The surface that this nanobody covers is a stretch of beta strands, rich in aromatic side chains, bordered by a helix and by loops that present a methionine and arginines. It belongs to a dinitrogenase iron-molybdenum cofactor biosynthesis domain-containing protein from Rhodospirillales. All structures and binding effects described here are computed, and nothing has been measured.

Target sequence: MKIAVATQDMTHVDAHLGWARHLLIFDVSAEGYRYVATRAFRHGLAQDGDHEKLTPRIRALRGCSMVFVVDVGPEGEAGLARARVVPMRAYAGQPIATALDALRDGLRRNPRGWLRREQQKDHFSKACDGRRKRSPSA

Starting nanobody: QWQLVESGGGLVQAGGSLRLSCTASGFTVKDHLMGWYRQTAGNEREWVAFIIPDGETSYADSVKGRFTISRDNAKNTVYLQMNSLKPEDTAVYYCAALRDDTARYSWGQGTPVTVSS

Structure prediction before any mutation:
């Protein structure tokens, strides 16, 4: 599966999708993973002009099944859903290789169940009726 | 075996310039994500800059406009041009290459840079 990692420091899963400086793209399977590409965005830390910043990042995720992020706002979540990309918050702050190892190992054990279980762990606290109560300018 | 050898570090006064070099063997630099990191005592390595196979570059905010990453594919070498150096740029600088199959970096031995006031 093709997946992305949102990162500012190029080492950790440390970026909110809306202002990520980089998206690292990997191909991951039960056998291992392979670096594919990097996408960079000039306006990483600015919080004004939300729509213009978000659209290029969602477009860069075309063909990805998943993106590892610290978080994503309501517009980003809707855009990812339309693109069929799953946001994964469970590895926020972790080394990129740790998140990829967890995905690879999950695909080895139970490829259909792993993704749903990781979403449930991450998404459980956000399952309260979908109101926009997440920090608007995080 | 992948090897990365940094050179060009040293002592320089604030406002000065240095050019770091990283010569690679065992792989072709133009085919990989190449980067520079730096480390001060007691801290984790901090990302500074990268260059990807397409030639696109990116910089940490702390160095943007002062540092330039580049490569010479014929020499299989990556450079970091450091201008307008500040005391807070004092660190050991490491060249890094992302290994495609492990998502881990291969590192050089590092080259010390000291910026005095």
């Amino acid at each position: 599966m093709k997946i992305a990692v949102a990162t500012q420091d190029m080492t950790h899963v440390d970026a909110h999708l809306g202002w990520a400086r980089h998206l690292l793209i990997f191909d991951v399977s039960a056998e291992g993973y392979r670096y594919v590409a990097t996408r960079a965005f000039r306006h990483g830390l600015a919080q004004d002009g939300d729509h213009e910043k978000l659209t290029p990042r969602i477009r860069a995720l075309r063909g990805c099944s998943m993106v590892f992020v610290v978080d994503v706002g309501p517009e980003g979540e809707a855009g990812l859903a339309r693109a069929r990309v799953v946001p994964m918050r469970a590895y926020a702050g972790q080394p990129i290789a740790t998140a990829l190892d967890a995905l690879r190992d999950g695909l080895r054990r139970n490829p259909r169940g792993w993704l749903r279980r990781e979403q449930q762990k991450d998404h459980f606290s956000k399952a309260c009726d979908g109101r926009r109560k997440r920090s608007p300018s995080a | 075996q992948w090897q990365l050898v940094e050179s060009g570090g040293g002592l320089v006064q604030a406002g000065g310039s240095l050019r770091l070099s990283c010569t690679a063997s065992g792989f072709t630099v133009k085919d990989h994500l190449m980067g520079w990191y730096r480390q001060t005592a007691g801290n984790e390595r901090e990302w500074v800059a990268f260059i990807i196979p397409d030639g696109e570059t990116s910089y940490a905010d702390s160095v943007k406009g002062r540092f330039t990453i580049s490569r010479d594919n014929a020499k299989n070498t990556v450079y970091l041009q450091m201008n307008s150096l500040k005391p807070e740029d004092t660190a050991v600088y490491y060249c890094a290459a992302l290994r495609d199959d492990t998502a881990r970096y291969s590192w050089g031995q590092g080259t010390p840079v000291t910026v005095s006031s």

Numbering runs sequentially along each chain and follows no antibody scheme. At the outset, the binder's L33, W47 and F50 gather around target M10, while its CDR3 loop lies across target F26, Y33, Y35 and A97. Each candidate is compared with the parent sequence, meaning the best design up to that point.

The first candidate carries F50Y in CDR2, where phenylalanine rests against target M10, H22 and T38. Predicted binding is improved, and the swap joins the parent sequence. Tyrosine keeps that packing and adds a hydrogen bond to H22. Nearby, binder P53 meets target Y35, while binder S58 and T102 lose their hydrogen bonds. In this setting, the likely benefit is a polar contact gained without giving up the ring.

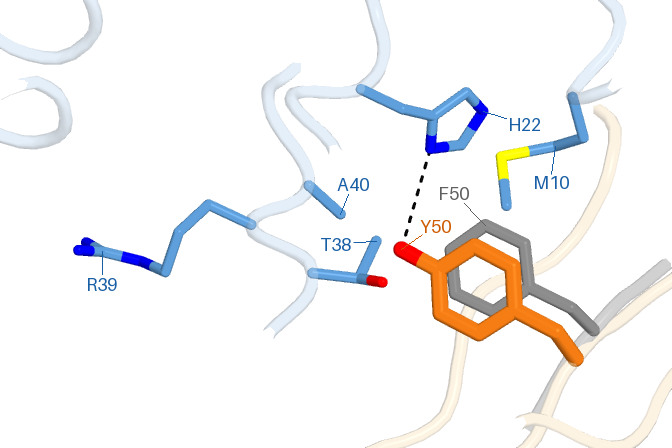
F50Y near target M10, H22 and T38, with the old side chain in gray, the new one in orange and target residues in blue. Each close-up shows one of several predicted models, with close polar atoms joined by dashes; only those that persist from model to model count as bonds in the text.

The next candidate combines D100L, D101I and Y105V in CDR3. Binder D100 lies against target Y35, binder D101 grazes target Y33, and binder Y105 hydrogen-bonds to the backbone of target M10. The combination is predicted to be severely damaging and is dropped. No reliable bound structure emerges. Valine cannot supply the tyrosine's side-chain hydrogen bond, but any of these swaps could contribute to the loss.

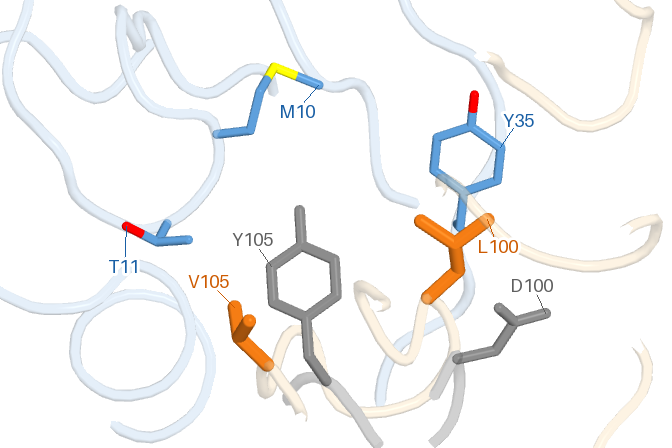
D100L and Y105V, shown with target M10, T11 and Y35.

L33W changes a CDR1 leucine that touches target Y35. This candidate is predicted to bind far more weakly, and the leucine stays. The model cannot place the nanobody with confidence, perhaps because an indole ring is too large for the space between target M10 and Y35.

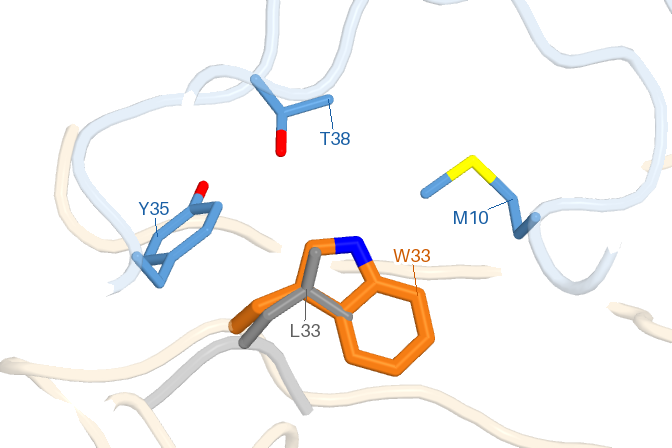
L33W among target M10, Y35 and T38.

In CDR3, L98V shortens a side chain that contacts target F26 and Y35. Predicted binding is greatly reduced, so the parent sequence stands. The binding geometry becomes uncertain. Valine is still hydrophobic, but it branches closer to the backbone and may fall short of the rings that leucine reaches.

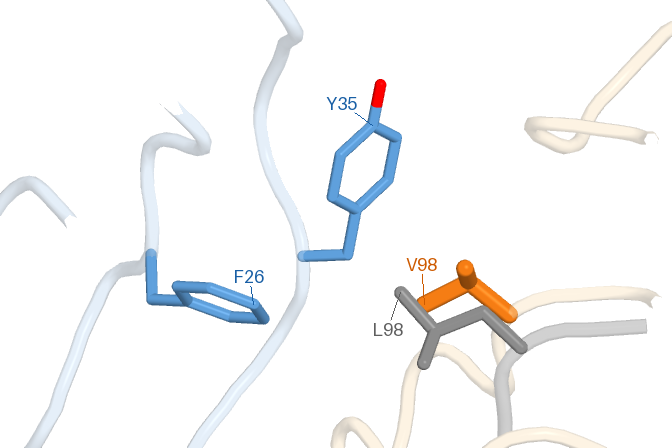
L98V beside target F26 and Y35.

R104W replaces a CDR3 arginine that leans on target A97 and forms a salt bridge with the target's D101. The swap is expected to hurt badly and is not kept. Tryptophan contacts target P95 and A97, and binder T102 regains its backbone hydrogen bond to target Y33. However, the salt bridge disappears, as does the bond from binder Y37 to the target M10 backbone. Added nonpolar contact seems a poor exchange for these polar links.

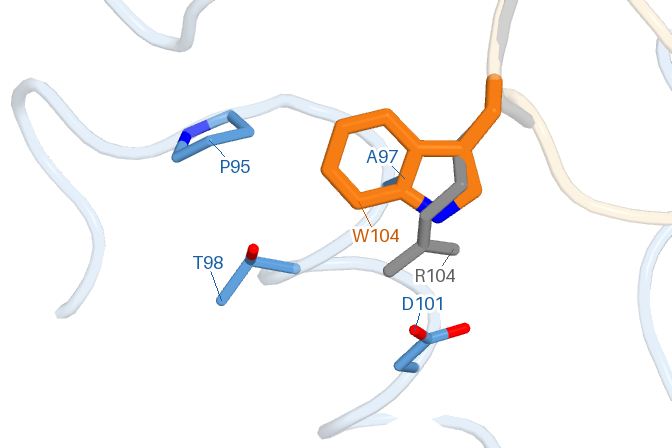
R104W with target P95, A97 and D101.

Y105L, made alone, exchanges the binder tyrosine that hydrogen-bonds to the backbone of target M10. By the model, this candidate is much less likely to bind, and it is set aside. There is no dependable complex to inspect. Leucine has neither an aromatic ring nor a side-chain donor, and either absence could matter.

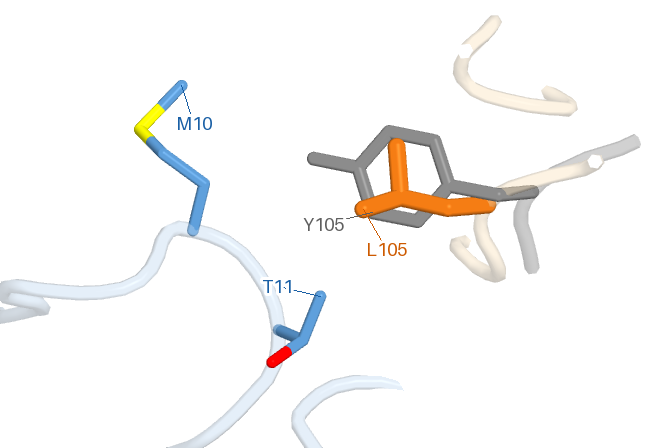
Y105L next to target M10 and T11.

Another candidate brings together L98V, A103L and Y105W. In the parent sequence, L98 touches target F26 and Y35, A103 sits against target F26, Y33 and A97, and Y105 bonds to the target M10 backbone. Predicted binding is sharply reduced, and the candidate is discarded. Its position on the target is unresolved. Since L98V is damaging alone, it could account for the result, which says little about the other swaps.

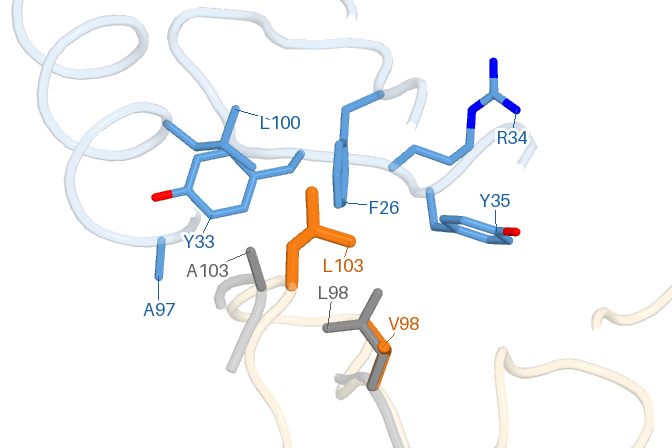
A103L and L98V laid onto the earlier design's pose, near target F26, Y33, Y35 and A97.

I52F alters a CDR2 isoleucine that only brushes target Y35 and T38. The candidate is predicted to bind more tightly and becomes the parent sequence. Phenylalanine settles onto target T38 and A40, suggesting that it spans a gap that isoleucine leaves open. Its neighbours adjust as well. Binder L33 gains contact with target M10, and binder W47 shifts from M10 to target D9 and the Q8 backbone. Binder Y37 loses its bond to M10, and binder Y50 leaves T38.

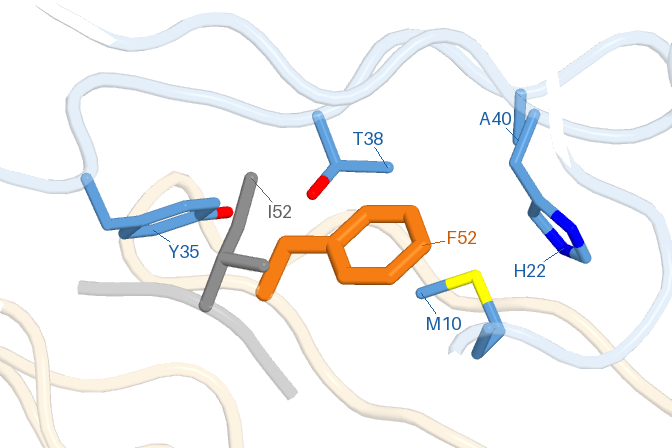
I52F with target Y35, T38 and A40.

T102S removes a methyl group from a CDR3 residue whose backbone hydrogen-bonds to target Y33. The swap is predicted to be damaging, and threonine is retained. Serine makes the same bond, so the contacts do not explain the difference. Threonine's branching may help hold the loop in shape.

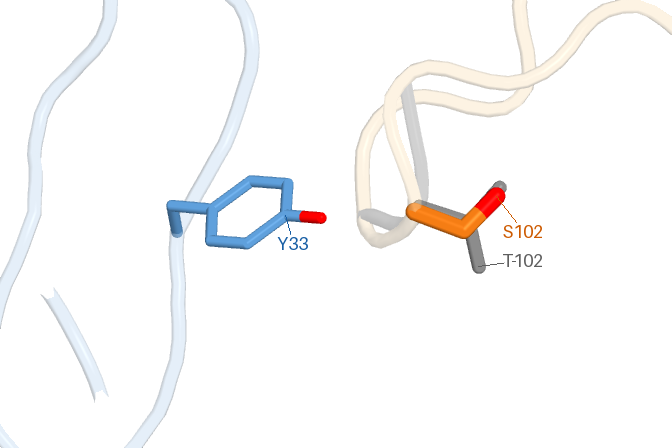
T102S beside target Y33.

A103Y puts a phenol ring where the binder's alanine meets target F26 and A97. Much weaker binding is predicted, and alanine remains. The model finds no convincing way to seat this candidate. A methyl group tucked between strand and helix probably has little room to grow, which would also fit the earlier candidate containing A103L.

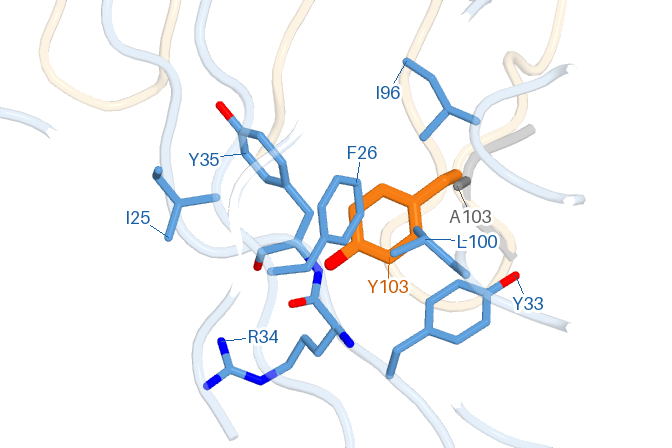
A103Y laid onto the earlier design's pose, among target F26, Y33, I96 and L100.

With Y105Q, an amide replaces the binder's phenol at its hydrogen bond to the target M10 backbone. This is expected to hurt greatly, and the parent sequence is kept. No trustworthy bound arrangement results. Glutamine can donate a hydrogen bond, so donor chemistry alone appears insufficient. Taken with Y105L, this suggests a need for a donor held on a rigid, flat ring.

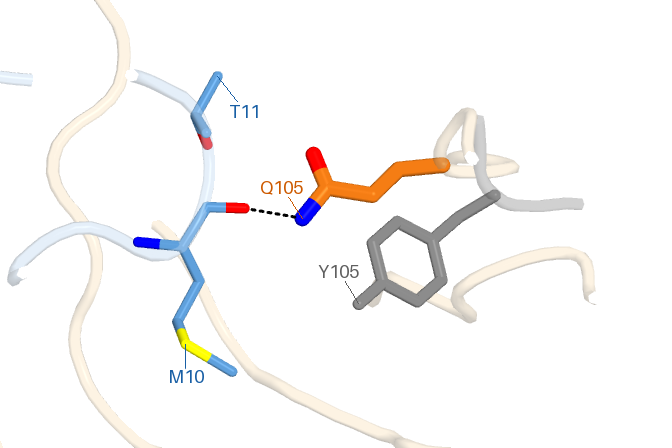
Y105Q near target M10 and T11.

L33K introduces a charge at the CDR1 leucine, which now contacts both target M10 and Y35. The model rates the candidate far less likely to bind, and it goes no further. Its contacts cannot be assigned reliably. A plausible cost is stripping water from lysine's amino group in a largely nonpolar site.

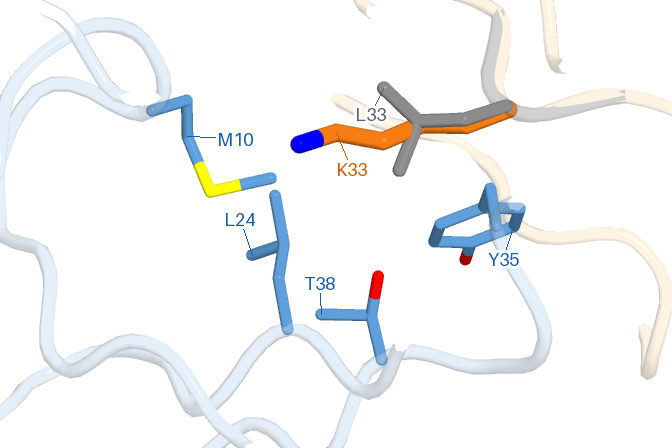
L33K laid onto the earlier design's pose, with target M10, L24 and Y35.

D54Q neutralizes a CDR2 aspartate that forms a salt bridge with target R39. Predicted binding is reduced, so aspartate stays. Glutamine finds no lasting partner on the target, and a new hydrogen bond between binder Y37 and target T11 apparently fails to make up for the lost charge pair.

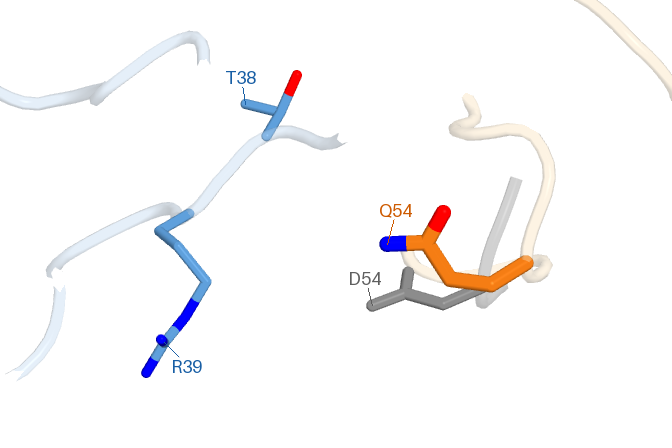
D54Q beside target T38 and R39.

D100P changes the binder aspartate that lies against target Y35 and pairs with it backbone to backbone. The swap is predicted to be advantageous and is carried forward. Proline preserves both interactions and adds packing against target R34. Having no backbone NH, it must make that hydrogen bond through its carbonyl. The gain may come from the added contact, from stiffening CDR3 in a suitable shape, or from both.

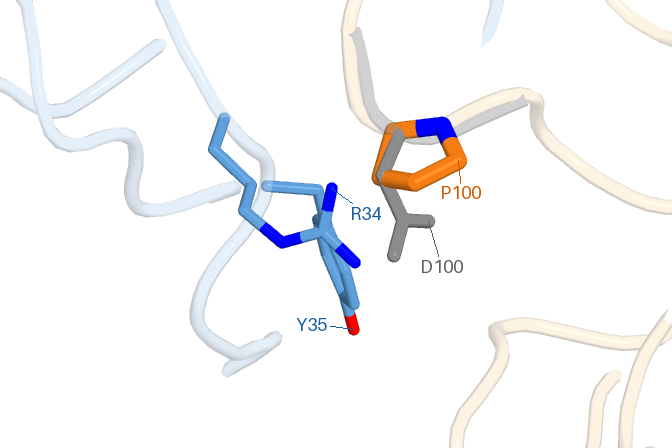
D100P with target R34 and Y35.

Y50F, P53L and Y105W are then tried together. Beforehand, binder Y50 touches target M10, binder P53 touches target Y35, and binder Y105 bonds to the M10 backbone while resting on target T11. Predicted binding is improved, and all three swaps enter the parent sequence. F50 contacts target M10 and H22, L53 stays on Y35, and W105 keeps the tyrosine's interactions. Binder Y37 gains a bond to the target D9 backbone, and binder W47 reaches target R21. Y50 has no bond to H22 going into this change, so its hydroxyl may be dispensable, but this candidate alone cannot apportion the credit.

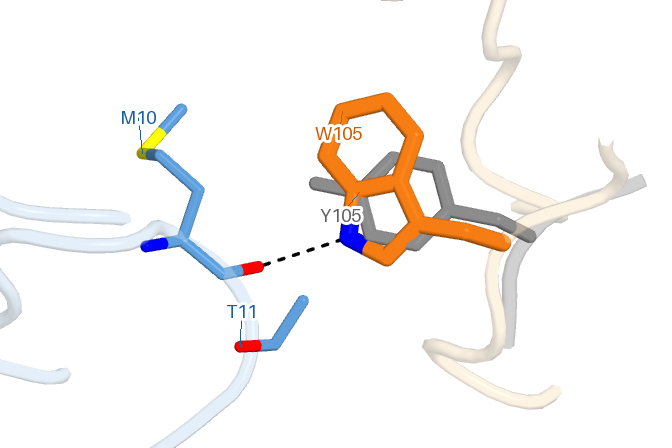
Y105W against target M10 and T11.

W105Y restores tyrosine where the binder's tryptophan bonds to the target M10 backbone and covers target T11. Predicted binding is essentially unchanged, and the parent sequence keeps tryptophan. Tyrosine retains the hydrogen bond without the T11 packing, while binder Y37 bonds to T11 and binder F50 loses contact with target H22. Either aromatic donor seems to serve, so the preceding gain probably comes from Y50F, P53L or their combination.

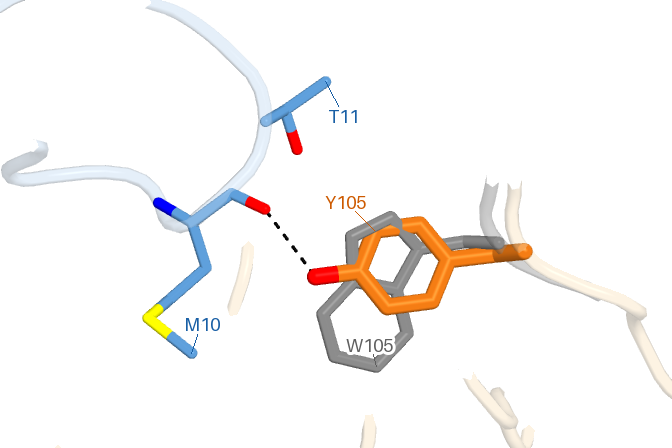
W105Y against target M10 and T11.

L33Y places an aromatic ring at the binder leucine lodged between target M10 and Y35. It is predicted to be highly damaging and is not adopted. The model settles on no clear complex. With tryptophan, lysine and tyrosine all disfavored, this position seems to need a nonpolar side chain of modest size.

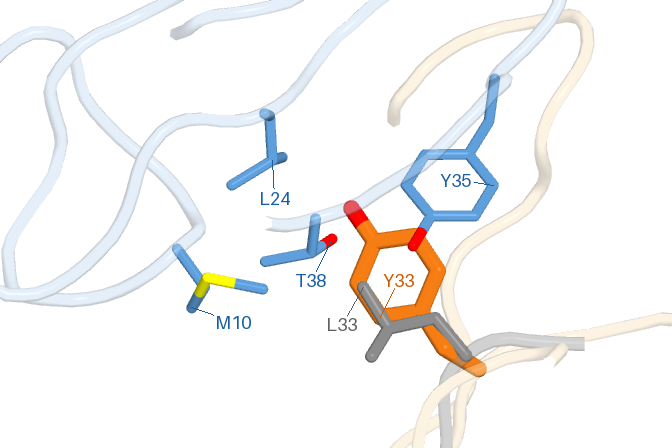
L33Y among target M10, L24, Y35 and T38.

The best design overall carries I52F, P53L, D100P and Y105W, with position 50 back at its original phenylalanine. It is predicted to bind much more tightly than the starting nanobody, and its interface is modelled with confidence.

Final sequence: QWQLVESGGGLVQAGGSLRLSCTASGFTVKDHLMGWYRQTAGNEREWVAFIFLDGETSYADSVKGRFTISRDNAKNTVYLQMNSLKPEDTAVYYCAALRPDTARWSWGQGTPVTVSS

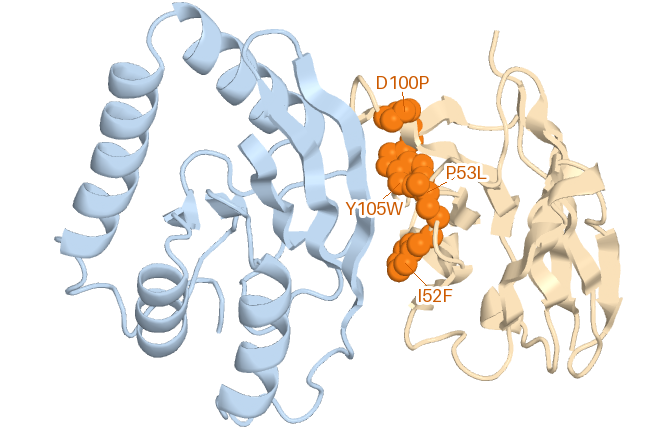
The whole final complex, with the target in pale blue, the binder in pale orange and side chains that differ from the start as orange spheres.

For this target, the predictions favor a closely fitted hydrophobic surface. On the binder, leucine at 33 suits the space between target M10 and Y35, leucine at 98 reaches Y35, and a small alanine at 103 fits against target F26 and A97. Larger groups belong in CDR2: a ring at 50 over target M10 and H22, and phenylalanine at 52 over target T38 and A40. Leucine at 53 is supported only in company with F50.

The favored polar contacts surround this core. Binder P100 and T102 hold the CDR3 backbone along target Y33 to Y35, and tryptophan or tyrosine at 105 donates a hydrogen bond to the target M10 backbone. The binder's D54 and R104 are worth keeping, although their salt bridges do not appear in the final model. Its framework residues Y37, W47 and D61 also engage the target, around D9 and R21, but remain untested. The predictions argue against aromatic bulk or lysine at binder position 33, shortening 98, enlarging 103, trimming 102 to serine, removing the charges at 54 and 104, and giving up the aromatic donor at 105.